# Side-chain swaps in a minibinder against a Mesorhizobium phosphatidylethanolamine-binding protein

The target is a phosphatidylethanolamine-binding protein from Mesorhizobium.

Target sequence: MMFASPAFDNDAVVPRRYTCGGEDVSPPFKWQGAPEGTKSFALTCHDPDAPSGTFFHWAIFDIPSSQLQLAERLPRTETFADGTKQAVNDFGRIGYAGPCPPKGHGIHHYHFRLFALDVDHLDLDKADCRQVQVALQAHILAFTEIVGCFQR

Starting binder: MEKIDLSDKKERKKFKKKVKKILKEEFGIDVKNYKKLPPRGYEEDGKLLYPIIPPIEVKHKGKTVEVFPFEDVDDDSYILLIDDGKKVKSLKIK

Every structure and binding effect described here is a computational prediction, not a measurement.

## The binder's first two strands and the adjoining loop

The first mutant is Y50->V, in the binder's second strand. The starting design has no reliable docked pose, so Y50 has no contacts to report. The swap is predicted to boost binding, and this mutant becomes the baseline. V50 packs against the target's F91 and C100. Valine is compact, greasy and comfortable in strands, so it probably fits where a tyrosine ring is too bulky.

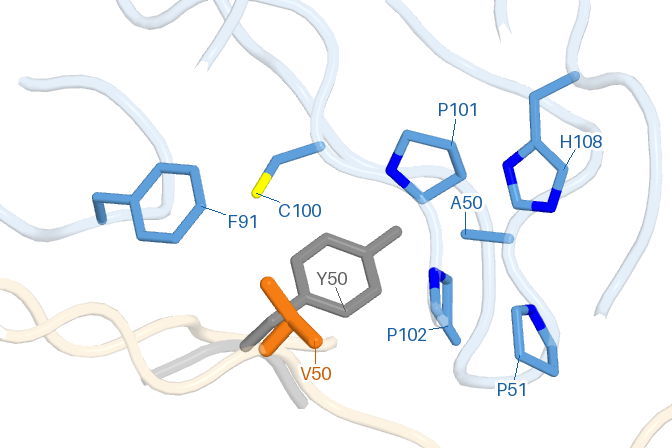
Y50->V near target F91, C100 and P102, with the old side chain gray, the new one orange and target residues blue. Throughout, dashed lines are the polar contacts of just the one model drawn; only those that persist from model to model count as bonds in the text.

Next is E43->T, in the first strand. E43 forms a salt bridge with the target's R76, lies against its R93 and makes a backbone hydrogen bond to that arginine. The mutant is predicted to be a weaker binder than the baseline, so E43 stays. No dependable pose emerges, plausibly because a short, neutral threonine cannot pair with the arginines as glutamate does.

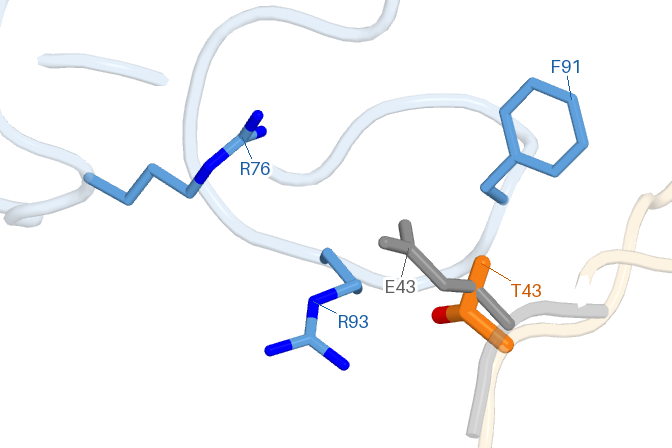
E43->T with target R76, F91 and R93.

R40->G changes a loop residue that only grazes the target's F55, D90 and G92. The binder bearing it is predicted to engage the target far less tightly than the baseline, and the swap is dropped. The docking becomes uncertain. Such light contacts hardly explain the loss, though glycine may leave the loop too floppy.

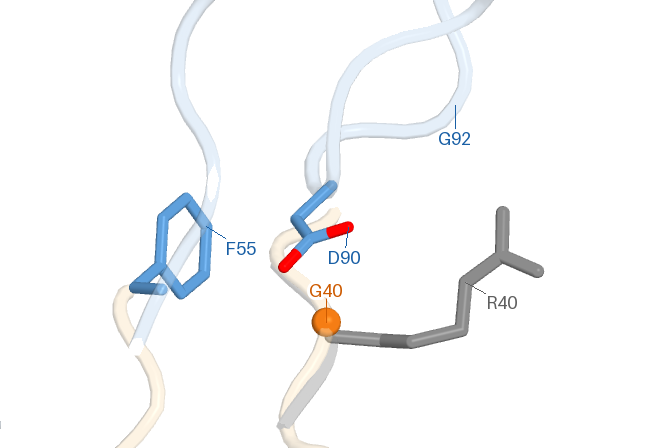
R40->G laid onto the earlier design's pose, beside target F55, D90 and G92.

## The target's K103 to H105 loop

E71->Q sits in the fourth strand, where E71 hydrogen-bonds to the backbone of the target's K103 and forms a salt bridge with its R152. The swap improves predicted binding and joins the baseline. Q71 keeps the backbone bond, hydrogen-bonds to R152 and packs against P102 and K103. A neutral amide probably costs less to tuck away from water than a carboxylate, which could outweigh the lost ion pair.

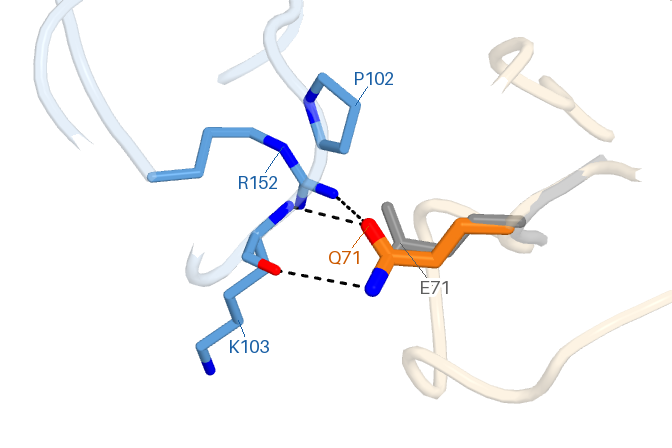
E71->Q with target P102, K103 and R152.

S7->Y enlarges a loop residue that just brushes the target's H105. This mutant is computed to be a weaker binder than the baseline, so S7 stays. Y7 does pack against H105, and the contacts don't explain the decline. An added contact is no guarantee of a gain.

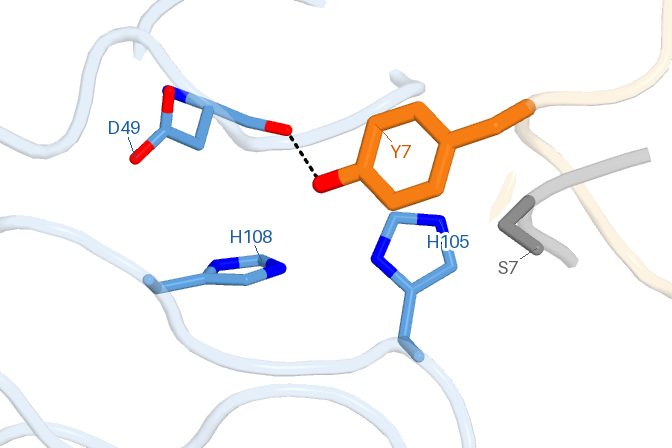
S7->Y with target D49, H105 and H108.

Now take K3->E + S7->Y + L48->F + P51->V. K3 makes no lasting contact, and S7 brushes the target's H105. In the second strand, L48 rests on the target's C20 and F91, and the binder's P51 on its S52 and F55. The mutant is expected to bind less tightly than the baseline and is set aside.

E3 still has no steady partner, Y7 hydrogen-bonds to the backbone of target D49, F48 adds C100, and V51 trades the proline's packing for a backbone bond to S52. The binder's V73 and D74 gain contacts, but V50 loses target C100, I52 loses P102, and Q71 loses its bond to K103. That reshuffling may be the cost, although no single swap can be blamed.

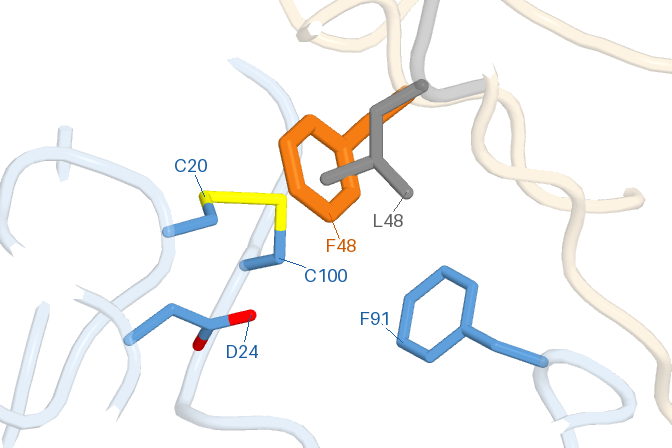
L48->F within the combined mutant, with target C20, D24, F91 and C100.

## The surface around the target's F91

L48->F alone replaces the leucine resting on the target's C20 and F91. Swapped into the baseline, it is predicted to strengthen binding and is carried forward. F48 keeps those partners and reaches D24 and C100. The binder's E43 now touches F91 too, while V73 leaves C100. The broad ring likely covers this mostly nonpolar patch better than leucine, a benefit the previous combination concealed.

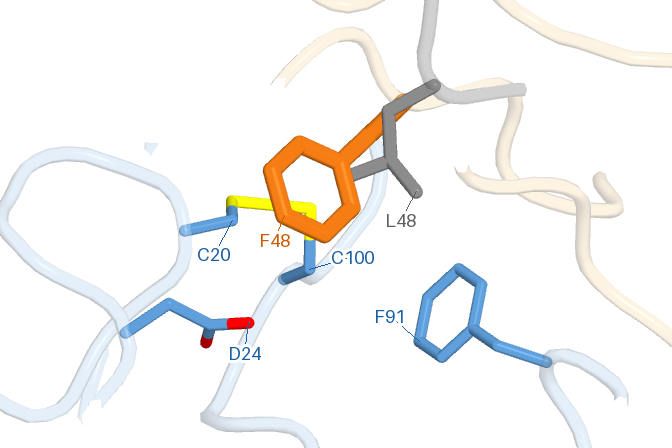
L48->F with target C20, D24, F91 and C100.

E43->L replaces a glutamate that now pairs with both R76 and R93 on the target, touches F91 and makes a backbone bond to R93. The mutant is predicted to be a much weaker binder than the baseline and is discarded. L43 packs against F91 and R93 and keeps the backbone bond, but the salt bridges are gone. Together with the threonine result, this suggests that the negative charge is what matters here.

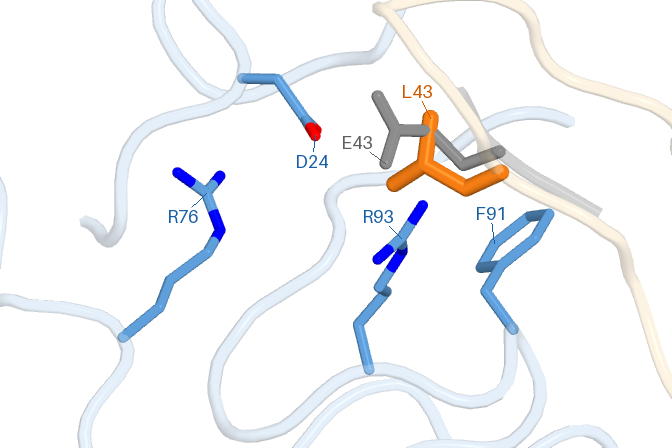
E43->L with target D24, R76, F91 and R93.

V50->Y restores the original residue where valine now nestles against the target's F91, C100 and P102. This binder is modelled as engaging far less tightly than the baseline, so V50 stays. It has no trustworthy pose, consistent with a site too cramped for tyrosine.

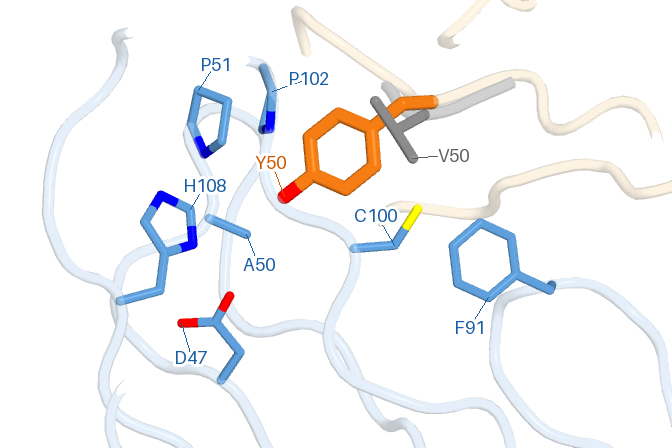
V50->Y with target F91, C100, P102 and neighboring residues.

R40->N + F48->I + I53->T + P54->Y alters the strand residue covering the target's C20, D24, F91 and C100, along with several loop positions. R40 grazes target F55 and D90, I53 grazes target P51 and S52, and P54 packs against S52. Together the swaps severely impair predicted binding, and none is kept. The mutant has no settled pose. Losing the F48 ring is a reasonable suspect, but so is disturbing the loops, and this mutant cannot separate them.

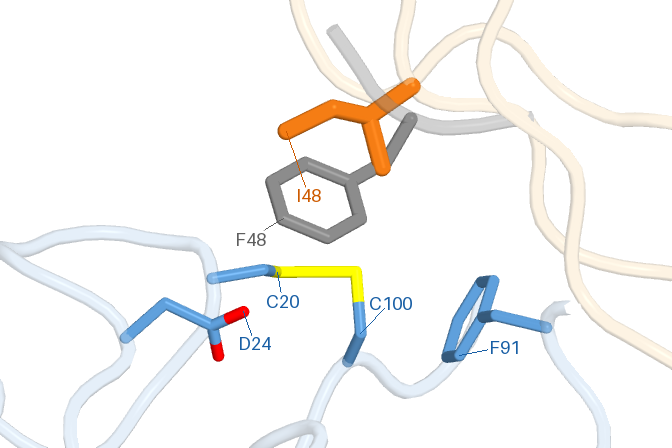
F48->I laid onto the earlier design's pose, with target C20, D24, F91 and C100.

## The binder's loops and the surrounding contacts

In R12->Y + P38->K + I52->V + F70->L, R12 belongs to the first helix and lightly touches the target's P51 and H105. Among the loop residues, P38 skims target R130 and I52 packs against P102. F70, in the fourth strand, has no steady target contact. The mutant is predicted to be a stronger binder and becomes the baseline with all its swaps.

K38 forms a salt bridge with target D128 and lies along R130, despite their like charges. V52 keeps P102, Y12 only skims target P51, and L70 remains without a partner, while the binder's E43 loses its F91 contact. K38 makes the most visible new interactions, but the gain belongs to the set.

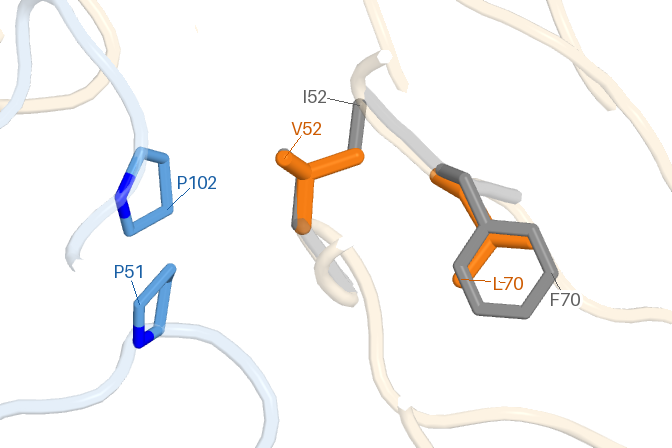
I52->V + F70->L, with target P51 and P102.

D5->E + G41->L + P51->Y + D76->K ranges across the interface. D5 grazes the target's G104, and G41 shares a backbone hydrogen bond with its D90. The binder's P51 packs against target S52 and F55, while D76, in the fifth strand, forms salt bridges with K103 and R152. This binder is predicted to engage far less tightly than the baseline, which stands. No reliable pose is found. Lysine at 76 could repel the positive residues there, and the bulkier residues at 41 and 51 could crowd the target, but their effects are entangled.

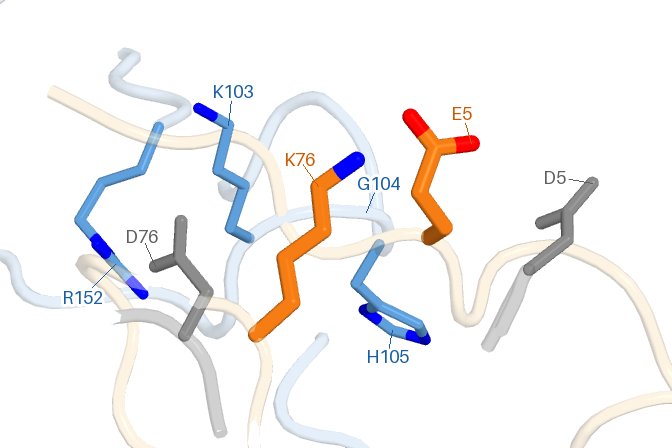
D76->K + D5->E laid onto the earlier design's pose, with target K103, G104, H105 and R152.

V50->Y comes up again, this time with the smaller V52 nearby. V50 still touches the target's F91, C100 and P102. The swap sharply impairs computed binding and is dropped. The pose is once more uncertain, so the updated baseline apparently offers no more room for the ring.

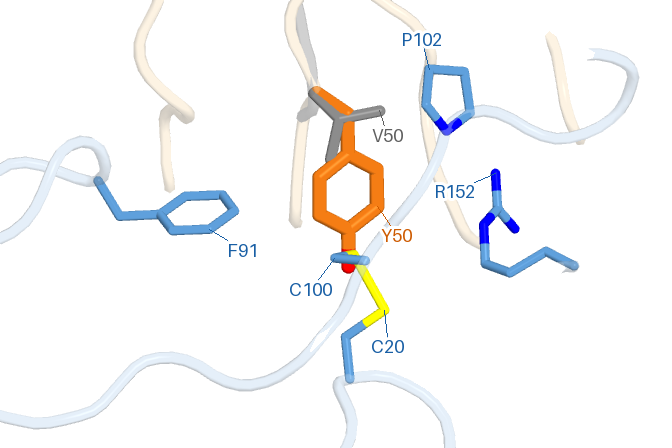
V50->Y laid onto the earlier design's pose, with target C20, F91, C100, P102 and R152.

K38->Q neutralizes the loop lysine that pairs with the target's D128 and lies against its R130. The mutant is predicted to be about as effective a binder as the baseline, which keeps K38. Q38 packs against R130 and hydrogen-bonds to it. That bond and the relief of repulsion may offset the lost salt bridge, so the D128 pairing looks dispensable.

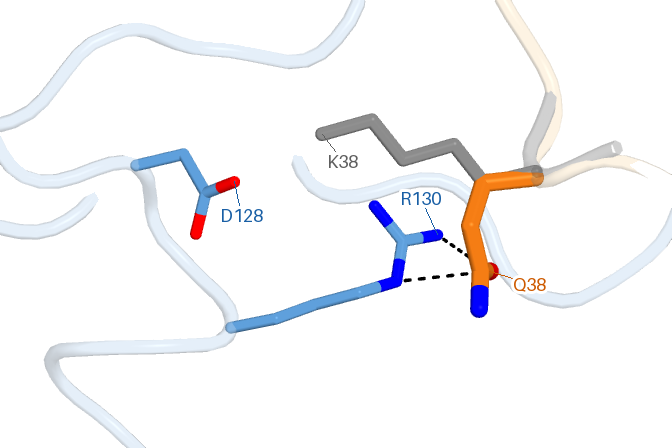
K38->Q with target D128 and R130.

P39->D changes the next loop residue, which sits against the target's S52, G53 and F55. The binder bearing it is expected to engage less tightly than the baseline, so proline stays. D39 hydrogen-bonds to the side chain and backbone of S52 and packs against target P51, S52 and F55. Its neighbors shift, however: K38 loses target D128, R40 loses F91, and the binder's P51 loses S52. Proline's rigidity probably holds this loop in place, and a charge may be a poor match for F55.

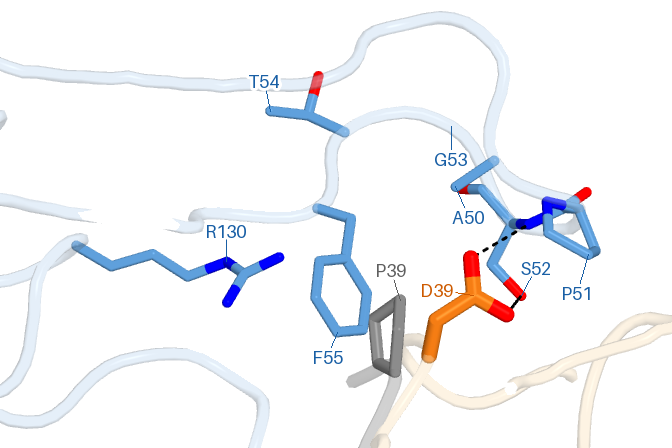
P39->D with target P51, S52, G53, F55 and R130.

D76->V replaces the aspartate that packs against the target's K103 and pairs with both K103 and R152. The swap is predicted to impair binding heavily and is not kept. The mutant has no dependable pose. Valine offers nothing to these positive side chains, so the acid looks important, in line with the mutant carrying lysine here.

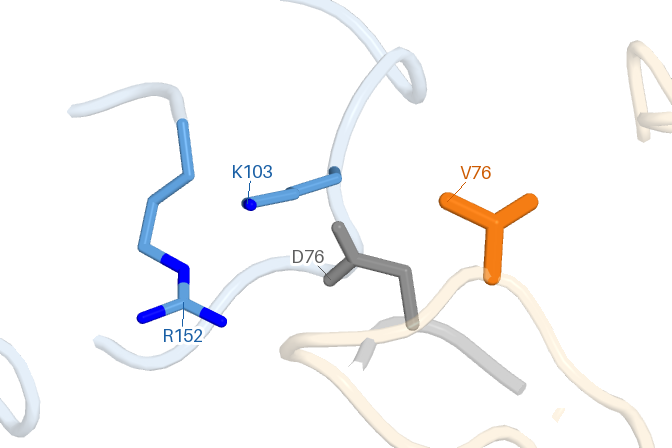
D76->V with target K103 and R152.

R40->Y changes the loop arginine, which in this baseline packs against the target's F91. The mutant is predicted to be a far weaker binder, and R40 stays. Y40 only brushes F55 and D90 and no longer rests on F91. Arginine's long, flexible chain may fit this spot in a way neither tyrosine nor glycine can, though its sparse contacts leave the size of the loss unexplained.

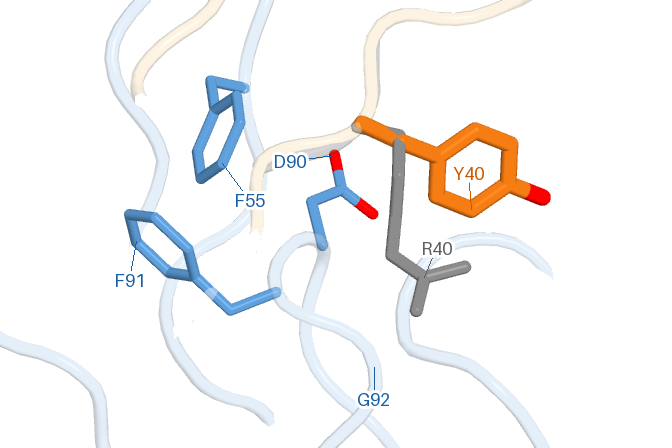
R40->Y with target F55, D90, F91 and G92.

## The interface as a whole

The best design carries R12->Y + P38->K + L48->F + Y50->V + I52->V + F70->L + E71->Q. It is predicted to bind far better than the starting design, with a confidently modelled interface.

Final binder: MEKIDLSDKKEYKKFKKKVKKILKEEFGIDVKNYKKLKPRGYEEDGKFLVPVIPPIEVKHKGKTVEVFPLQDVDDDSYILLIDDGKKVKSLKIK

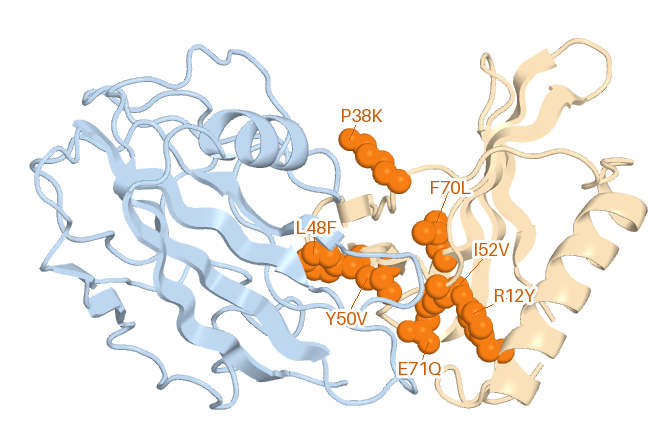
The final complex, with the target pale blue, the binder pale orange and side chains that differ from the start as orange spheres.

The predictions favor a nonpolar center over the target's C20, F91, C100 and P102. That means phenylalanine at binder position 48 and a compact valine at 50, with V52 alongside.

On the flanks, they favor acids facing the target's positive residues: E43 for R76 and R93, and D76 for K103 and R152. Position 71 does better with neutral glutamine, which both packs and hydrogen-bonds, while 38 accepts lysine or glutamine.

They also favor keeping the binder's P39 against target S52 and F55, and R40 against F91. The binder's G41 and L6 add backbone bonds to target D90 and G104, and its P51 and P54 rest on S52, though none of these is tested alone.

The swaps to avoid, by these predictions, are tyrosine at 7 or 50, neutral replacements for E43 or D76, aspartate at 39, and glycine or tyrosine at 40.